Side-chain variants of a minibinder against citrate lyase holo-[acyl-carrier protein] synthase

The starting design is a three-helix minibinder of 64 residues that lays its first helix across citrate lyase holo-[acyl-carrier protein] synthase from Lactococcus lactis, while the other two helices meet neighbouring patches.

Target sequence: MDIFEGGQAVSLAEILDNRYWRVQMQNELMTEFPESTVVSVKLNVPGWVKNSLVLKEVFETSWSEITTTALSVKKFADRKTGPEGFLVFDGDLKMIKTIMIDFEEHHPLGRLFDLDVMNLSESGKQLSRTSLGFPLRKCFVCGRAAKECAREGRHSAAEIIDAMNRIVGNAE

Starting sequence: MKFNKVIAPEDKEAYWKFLWFEDEVDSNPDITEEDYEIFLSQADPSLLKKFKDAFEEIKKAKAQ

Here is the predicted structure of the unmutated complex.
Amino acid sequence: MDIFEGGQAVSLAEILDNRYWRVQMQNELMTEFPESTVVSVKLNVPGWVKNSLVLKEVFETSWSEITTTALSVKKFADRKTGPEGFLVFDGDLKMIKTIMIDFEEHHPLGRLFDLDVMNLSESGKQLSRTSLGFPLRKCFVCGRAAKECAREGRHSAAEIIDAMNRIVGNAE
Amino acid sequence: MKFNKVIAPEDKEAYWKFLWFEDEVDSNPDITEEDYEIFLSQADPSLLKKFKDAFEEIKKAKAQ
């Protein structure tokens, strides 16, 4: 299985445009819901292909599982830079972050997700996993922290891509 | 100079790894300046620095 088949490579300019757009959306939602918690939902898939038919399906399948109690739901699944969405919850920052880390760690597709949690009480900045006592996200291929392997380039593109393909294949 | 040129075949692995690290930077608030320094010291540091400089040029252009 090649989860990236049919996808288009994104440029650096497109990546940066998308990051700017995401911050604008996050700020807009935090302003609209100043006493609530915003979750920014995106995929964590390294490389230059960020969306495909399979990746959209991965996103949409899990999306329905995490939206059940949201006050507001905004979904943008067709972006070239990857499917994205935003959720607003009536709960405190730490409680929501703990729930989202649990999804990332234990859901069969959770490793392919990046669920950023923020609100105005922390000046719009997301909490880190380590601030809540959770270990860093693990590498796709090995037991090291993901940031260490990415920083040091420890695995080939082919190895990382193969690991992502197996995550999707194993989730059935 | 904008970085939307076709990447030479021999540079594709390095470019993929640059994007891999940048994706981690985007998703991980625990990434530090030291982590970036270590990244840029890889086996082809001049190529990785070239990618970083292109990225920063695009950031400057968009901030205007």
């Amino acid at each position: 299985m090649d989860i990236f088949e049919g996808g288009q490579a994104v440029s650096l300019a497109e990546i940066l445009d998308n990051r700017y757009w995401r911050v604008q959306m996050q700020n807009e939602l935090m302003t609209e819901f100043p006493e609530s918690t915003v979750v920014s939902v995106k995929l964590n898939v390294p490389g230059w292909v960020k969306n495909s038919l399979v990746l959209k399906e991965v996103f949409e399948t899990s999306w329905s599982e995490i939206t059940t109690t949201a006050l507001s739901v905004k979904k943008f699944a067709d972006r070239k830079t990857g499917p994205e969405g935003f959720l607003v919850f009536d709960g405190d920052l730490k409680m929501i972050k703990t729930i989202m880390i649990d999804f990332e760690e234990h859901h069969p597709l959770g490793r392919l997700f990046d669920l950023d949690v923020m609100n105005l009480s922390e000046s719009g900045k997301q909490l880190s996993r380590t601030s809540l006592g959770f270990p860093l996200r693990k590498c796709f291929v090995c037991g090291r922290a993901a940031k260490e392997c990415a920083r040091e380039g420890r695995h080939s593109a082919a190895e990382i891509i193969d690991a992502m393909n197996r995550i999707v294949g194993n989730a059935e | 100079m904008k970085f939307n040129k076709v990447i030479a075949p021999e540079d594709k692995e390095a470019y993929w790894k640059f994007l891999w690290f940048e994706d981690e930077v985007d998703s991980n608030p625990d990434i530090t300046e030291e982590d970036y320094e270590i990244f840029l010291s890889q086996a082809d540091p001049s190529l990785l620095k070239k990618f970083k400089d292109a990225f920063e040029e695009i950031k400057k252009a968009k901030a205007q």

On the binder's first helix, Trp16 and Trp20 rest on a largely nonpolar target surface that includes Pro46, Trp48, Ala150 and Ile160. The second helix gathers around target Arg151, and the third covers target Leu12 and Leu16. The structures, like each rise or fall in binding, are computed predictions that no experiment has checked. Every variant is made from, and compared with, the best binder so far, called the incumbent.

1. W16Y and I38K replace binder Trp16, which lies against target Pro46, Gly47, Trp48, Ala157, Ile160 and Ile161, and binder Ile38, which touches target Arg151. Predicted affinity decreases sharply. Neither new residue keeps a steady contact, and the binder also loses contacts with target Leu12, Trp48 and Lys147. This suggests a disturbance of the whole pose, although the paired edits leave its source open.

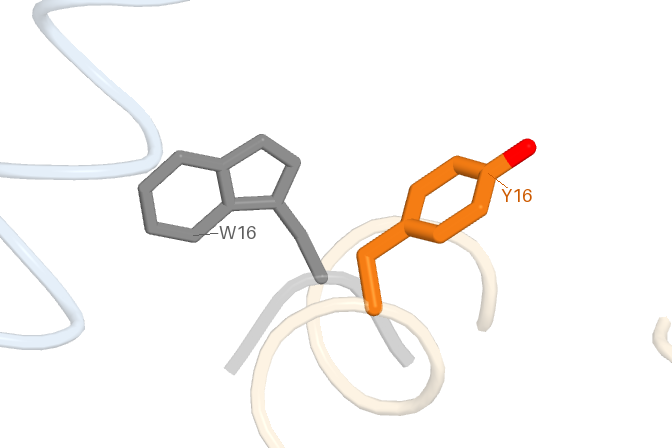
W16Y, with the old binder laid onto the new pose, the old side chain gray and the new one orange; target residues, blue in close-ups, are too distant to appear. These views use one predicted model apiece and draw its polar contacts as dashes; some don't hold up in repeat predictions, and the text doesn't count them.

2. D44P changes a binder loop aspartate that has no steady contact with the target. Predicted affinity increases, and the variant becomes the incumbent. The proline makes no steady contact either, so local packing does not explain the gain. It may stiffen the loop and adjust the helices: binder Phe18 now meets target Leu12 as binder Phe55 leaves it, and binder Asp26 pairs with target Lys42.

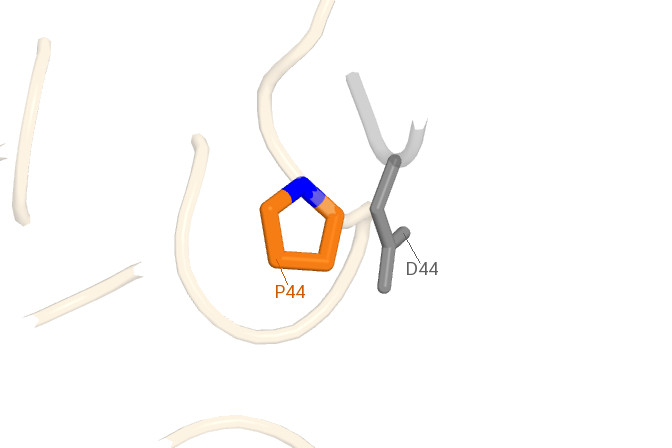
D44P, with no target residue near enough to be drawn.

3. I31Q puts a polar amide in place of binder Ile31, a loop residue resting against target Lys147. Predicted affinity decreases. The glutamine finds no steady partner, and binder Tyr15 loses its hydrogen bond to the backbone of target Leu12. A nonpolar side chain probably suits the lysine's hydrocarbon stem better.

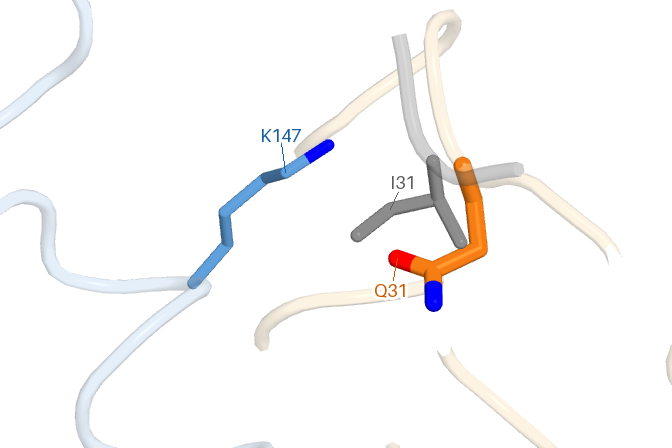
I31Q beside target Lys147.

4. W20L is combined with N28Q. Binder Trp20 spans target Pro46, Cys149, Ala150, Gly153, His155 and Ile160, whereas binder Asn28 only grazes target Gln126, Leu136 and Lys147. The result is a decrease in predicted affinity. The glutamine stays equally peripheral, but the leucine reaches only target Pro46 and Ala150, making loss of the broad indole surface the likelier cause.

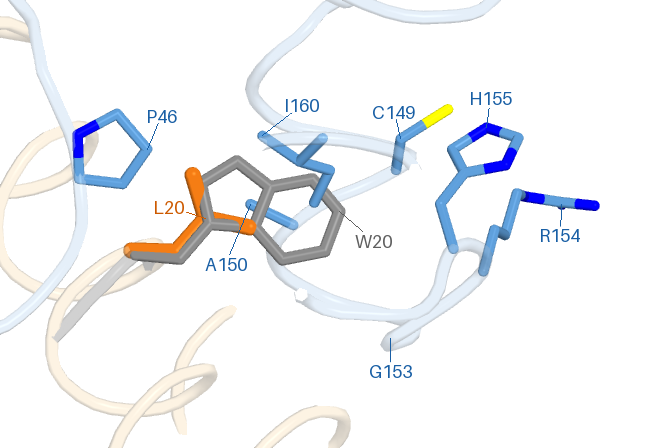
W20L among target Pro46, Cys149, Ala150, His155 and Ile160.

5. W16V and W20F shrink both binder tryptophans, which share target Pro46 and Ile160 as partners. Predicted affinity decreases by a large margin. The valine touches only target Ala157, while the phenylalanine meets target Pro46, Phe140, Ala150 and Ile160. The smaller pair probably leaves this nonpolar surface poorly filled, though neither edit's share can be isolated.

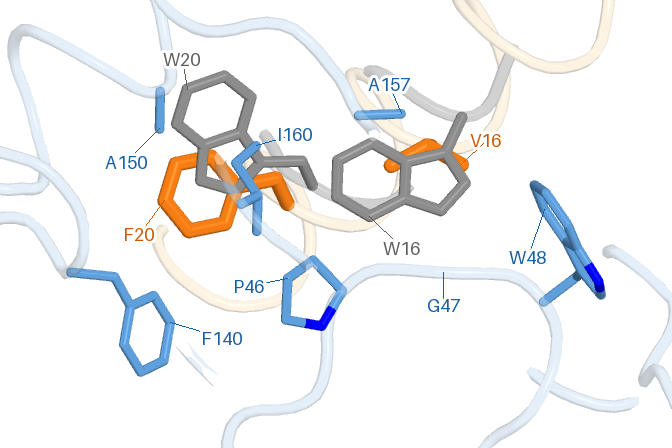
W16V and W20F with target Pro46, Trp48, Phe140, Ala150, Ala157 and Ile160.

6. E22K reverses the charge of binder Glu22, which forms a salt bridge with target Arg19, and I31V shortens the residue beside target Lys147. Predicted affinity is about unchanged. The valine keeps its contact and the lysine lies against target Ile15. Binder Asp26 loses salt bridges, but binder Phe3 gains packing with target Ala13 and Leu16, possibly in compensation.

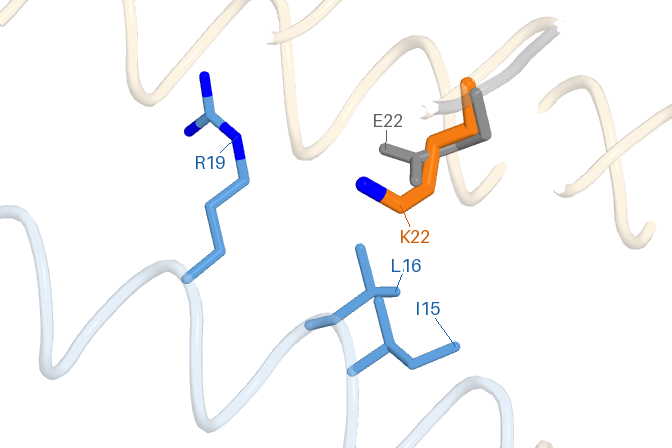
E22K near target Ile15, Leu16 and Arg19.

7. F3L removes the aromatic ring of binder Phe3, which in the incumbent touches target Trp48. There is little change in predicted affinity. Leucine meets the same tryptophan, suggesting that an aliphatic side chain serves this loop contact about as well as a ring.

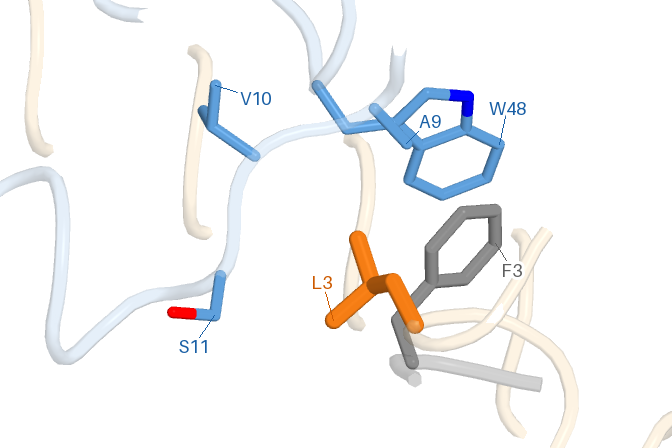
F3L with target Ala9, Val10, Ser11 and Trp48.

8. F3Y and I38K alter the binder residues that touch target Trp48 and Arg151, respectively. Predicted affinity stays about level. Both contacts survive, and the lysine also reaches target Glu152, its long stem perhaps standing in for isoleucine. Tolerance of I38K here points toward W16Y as the problem in variant 1, although the backgrounds differ.

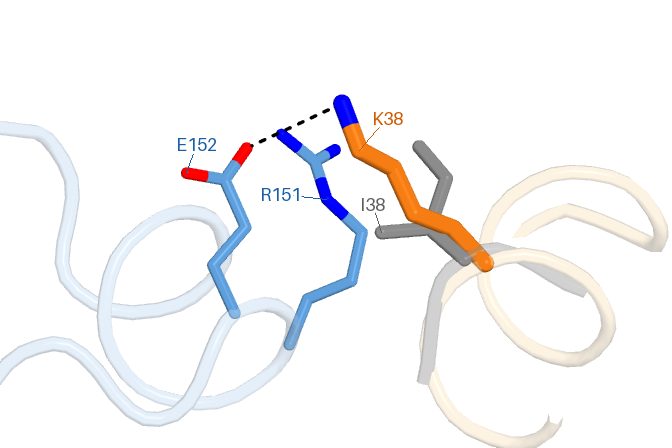
I38K beside target Arg151 and Glu152.

9. E22S removes the binder's salt bridge from Glu22 to target Arg19, while A61I enlarges a third-helix alanine with no steady target contact. Predicted affinity increases, and both edits enter the incumbent. The serine hydrogen-bonds to target Arg19 through side chain and backbone, and the isoleucine settles against target Leu16, Arg19 and Tyr20. Binder Glu24 also pairs with target Arg137. Added nonpolar burial with a retained polar link could explain the gain, which belongs to the pair.

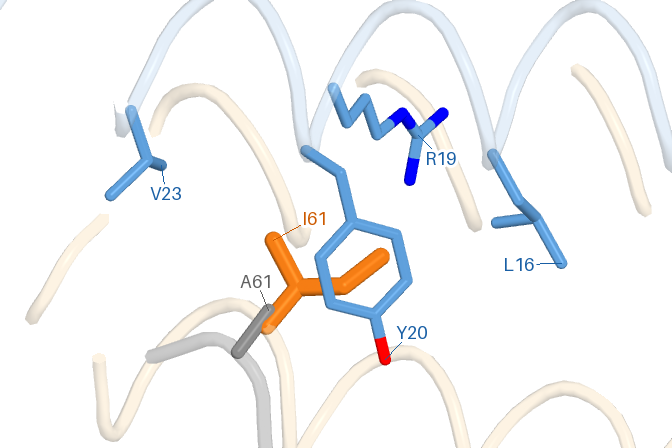
A61I with target Leu16, Arg19, Tyr20 and Val23.

10. E24Q neutralizes binder Glu24, which bridges to target Arg137 and lies along target Ala146, Lys147 and Ala150. Predicted affinity remains much the same. The glutamine only brushes the target, and binder Trp20 trades some partners for target Asn44, Val45 and Phe140. Either the salt bridge contributes little or this rearrangement offsets its loss.

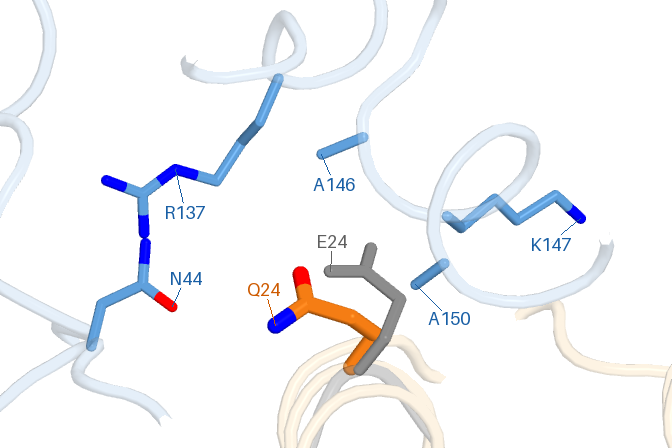
E24Q near target Asn44, Arg137, Ala146, Lys147 and Ala150.

11. D35E lengthens binder Asp35, which forms salt bridges with target Lys147 and Arg151, and K50F replaces binder Lys50, which scarcely reaches target Leu12. An increase in predicted affinity makes this variant the incumbent. The glutamate keeps both bridges, and the phenylalanine sits against the target leucine. Binder Asn28 also takes over from binder Ile31 in packing against target Lys147. Covering the leucine with a nonpolar ring is a plausible benefit, but the longer acid may contribute too.

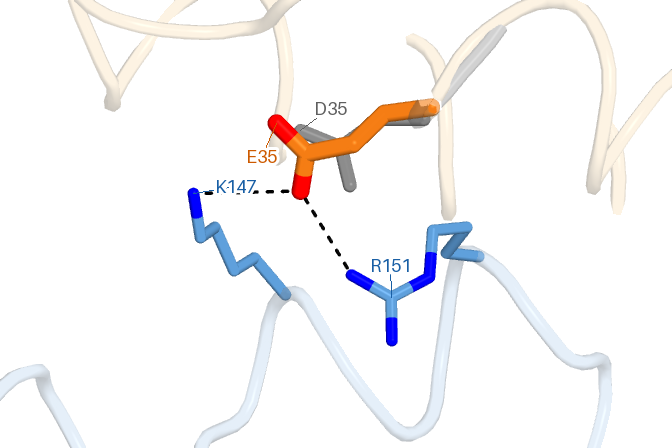
D35E with target Lys147 and Arg151.

12. K17Q and F18W change binder Lys17, hydrogen-bonded to the backbone of target Gly153, and binder Phe18, which touches target Leu12. Predicted affinity decreases. The glutamine bonds instead to the backbone of target His155, and the tryptophan retains the leucine contact. Farther along, the binder loses contacts with target Asp114, Lys147 and Ala150, so the pair may shift the first helix unfavorably.

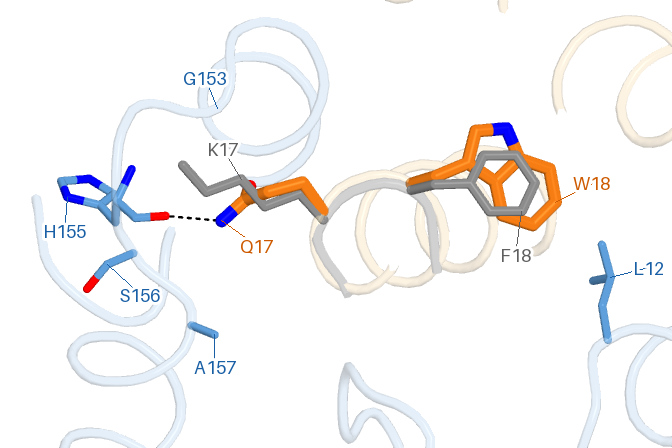
K17Q and F18W with target Leu12, Gly153, His155, Ser156 and Ala157.

13. K17R replaces the same binder lysine at target Gly153, and S27N replaces a serine hydrogen-bonded to target Asp114 and Arg137. Predicted affinity holds roughly steady. The arginine rests on target Gly153, while the asparagine bonds to target Asn44 and touches target Asp114. These contacts, with a salt bridge from binder Asp26 to target Arg19, may balance the lost hydrogen bonds.

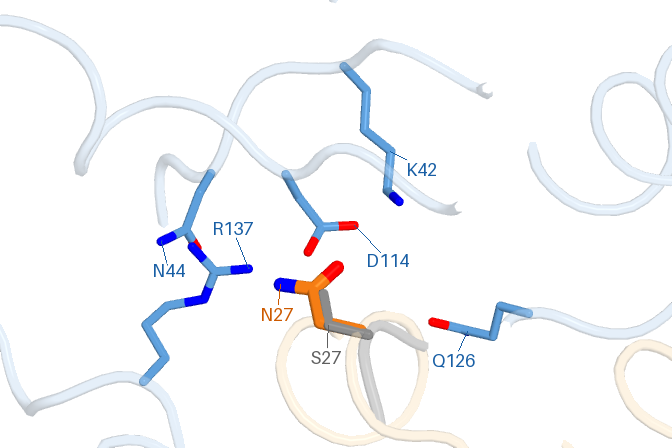
S27N among target Lys42, Asn44, Asp114, Gln126 and Arg137.

14. S22M and F50Y alter binder Ser22, hydrogen-bonded to target Arg19, and binder Phe50, which covers target Leu12. No clear change in predicted affinity follows. The methionine keeps the backbone hydrogen bond and touches both target residues, and the tyrosine stays on the leucine. Packing may substitute for the serine's side-chain bond, and the added ring hydroxyl appears tolerable.

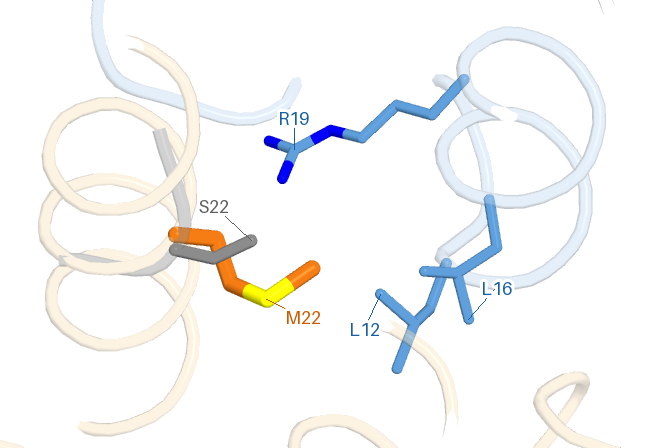
S22M with target Leu12, Leu16 and Arg19.

15. W16L replaces the binder tryptophan seated between the target's Pro46 loop and Ile160 helix, and I58W enlarges a residue touching target Leu16. Here predicted affinity decreases. The new leucine keeps target Gly47, Trp48 and Ala157 but misses Pro46, Ile160 and Ile161, while the new tryptophan moves to target Arg19. Underfilling at binder position 16 would agree with variant 5, though I58W may also carry a cost.

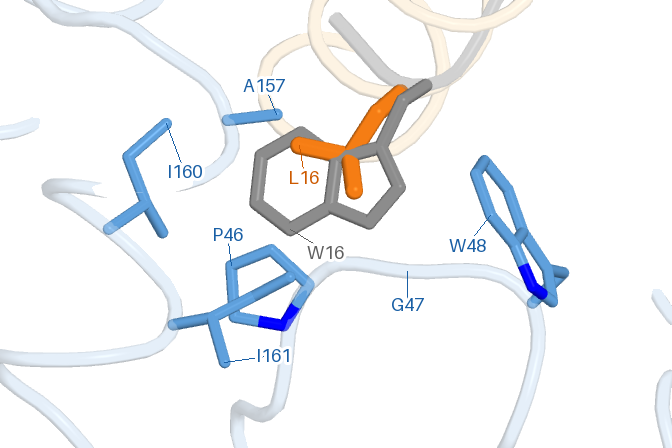
W16L with target Pro46, Gly47, Trp48, Ala157, Ile160 and Ile161.

16. I31V trims a binder residue now only skimming target Lys147, and Q64V replaces the terminal glutamine, which touches target Tyr20 and bonds through its backbone to target Lys125. Predicted affinity is essentially unaltered. These contacts persist, and binder Val64 adds target Val23, perhaps too small an addition at a chain end to matter.

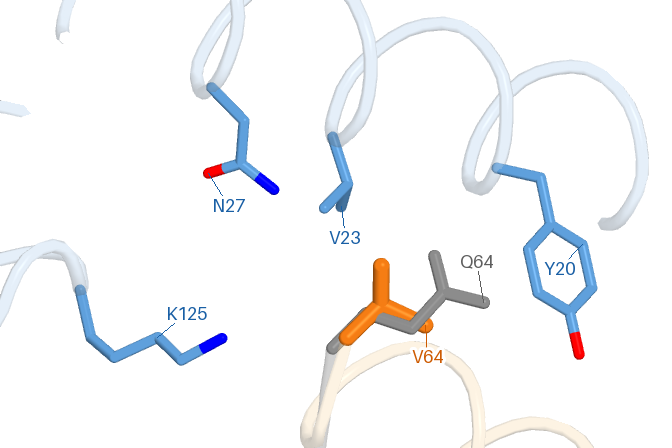
Q64V near target Tyr20, Val23, Asn27 and Lys125.

17. W16F alone changes the binder ring that contacts target Pro46, Gly47, Trp48, Ala157, Ile160 and Ile161. Predicted affinity is about that of the incumbent. Phenylalanine preserves all these contacts, as valine and leucine do not, suggesting that a broad nonpolar ring suffices. Tyrosine in variant 1 may differ because its hydroxyl is costly to bury.

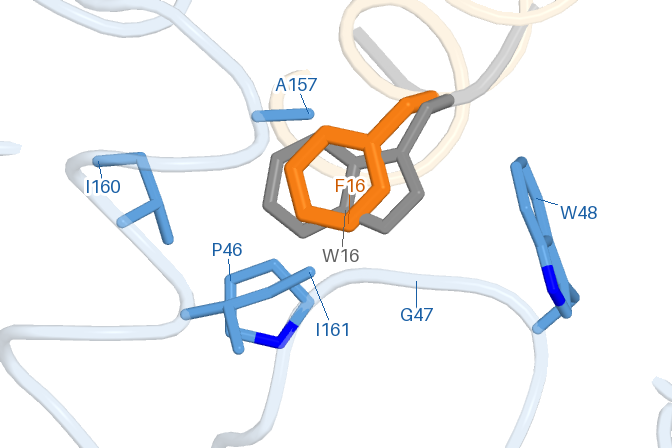
W16F with target Pro46, Gly47, Trp48, Ala157, Ile160 and Ile161.

18. Q64W places a large ring at the binder's terminus, where glutamine meets target Tyr20 and Lys125. Predicted affinity shows no appreciable change. The tryptophan spreads over target Tyr20, Val23 and Gln24 but gives up the backbone hydrogen bond to the lysine. As with valine, extra terminal packing seems to bring little net benefit.

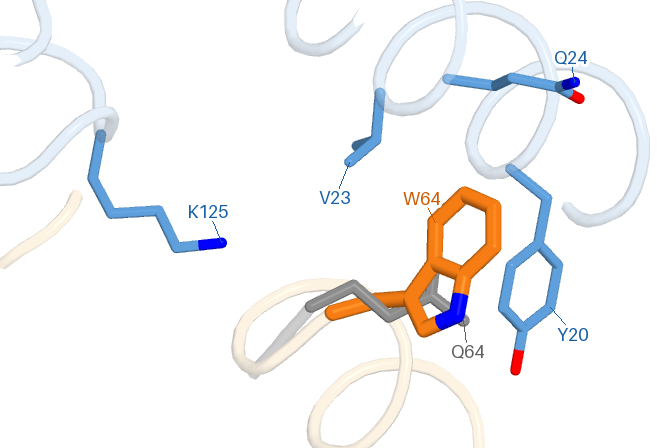
Q64W beside target Tyr20, Val23, Gln24 and Lys125.

19. W16F, at the site bordered by target Trp48 and Ile160, is paired with D23S, which removes the salt bridges from binder Asp23 to target Arg19 and Lys50. Predicted affinity stays about the same. The phenylalanine again keeps the tryptophan's partners, while the serine makes only glancing contacts. Binder Asp26 now pairs with target Arg19, which may cushion the loss.

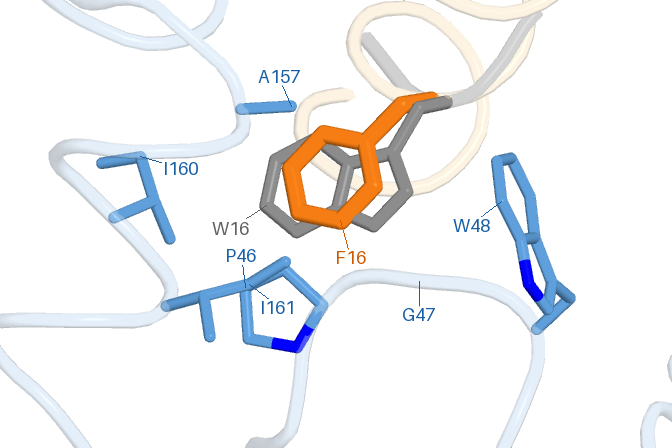
W16F in this variant, among target Pro46, Trp48, Ala157, Ile160 and Ile161.

The best design overall is variant 11, which carries E22S, D35E, D44P, K50F and A61I. Its predicted affinity is far above that of the start, and its interface is modelled with confidence.

Final sequence: MKFNKVIAPEDKEAYWKFLWFSDEVDSNPDITEEEYEIFLSQAPPSLLKFFKDAFEEIKKIKAQ

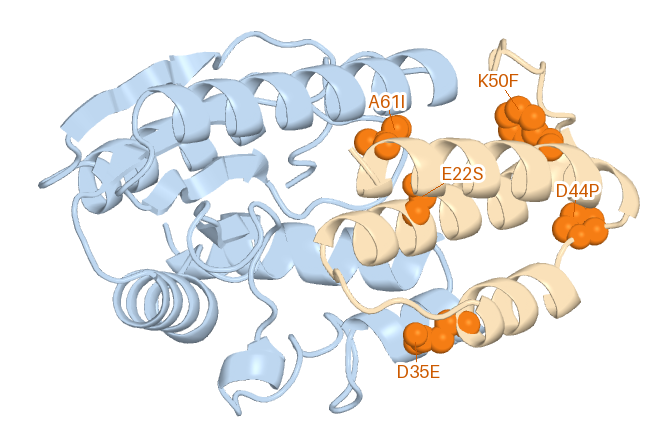
The final complex, with the target pale blue, the binder pale orange and side chains that differ from the start as orange spheres.

The predictions favor a binder anchored by two large aromatic residues on its first helix: tryptophan or phenylalanine at position 16 and tryptophan at position 20, covering the target around Pro46 and Ile160. They also favor nonpolar cover for the target helix bearing Leu12, Leu16 and Tyr20, supplied by binder Phe18, Ile58, Ile61 and a ring at position 50. In the preferred design, binder Glu35 faces target Lys147 and Arg151, and binder Pro44 appears to help indirectly. Binder positions 3, 22 and 64 accept varied side chains, and the acid at either 23 or 24 can be given up with little predicted cost.

The predictions disfavor glutamine at binder position 31, where isoleucine or valine serves. On the less certain evidence of paired edits, they also argue against tyrosine at position 16, smaller aliphatic residues at 16 or 20, and the combination of K17Q with F18W.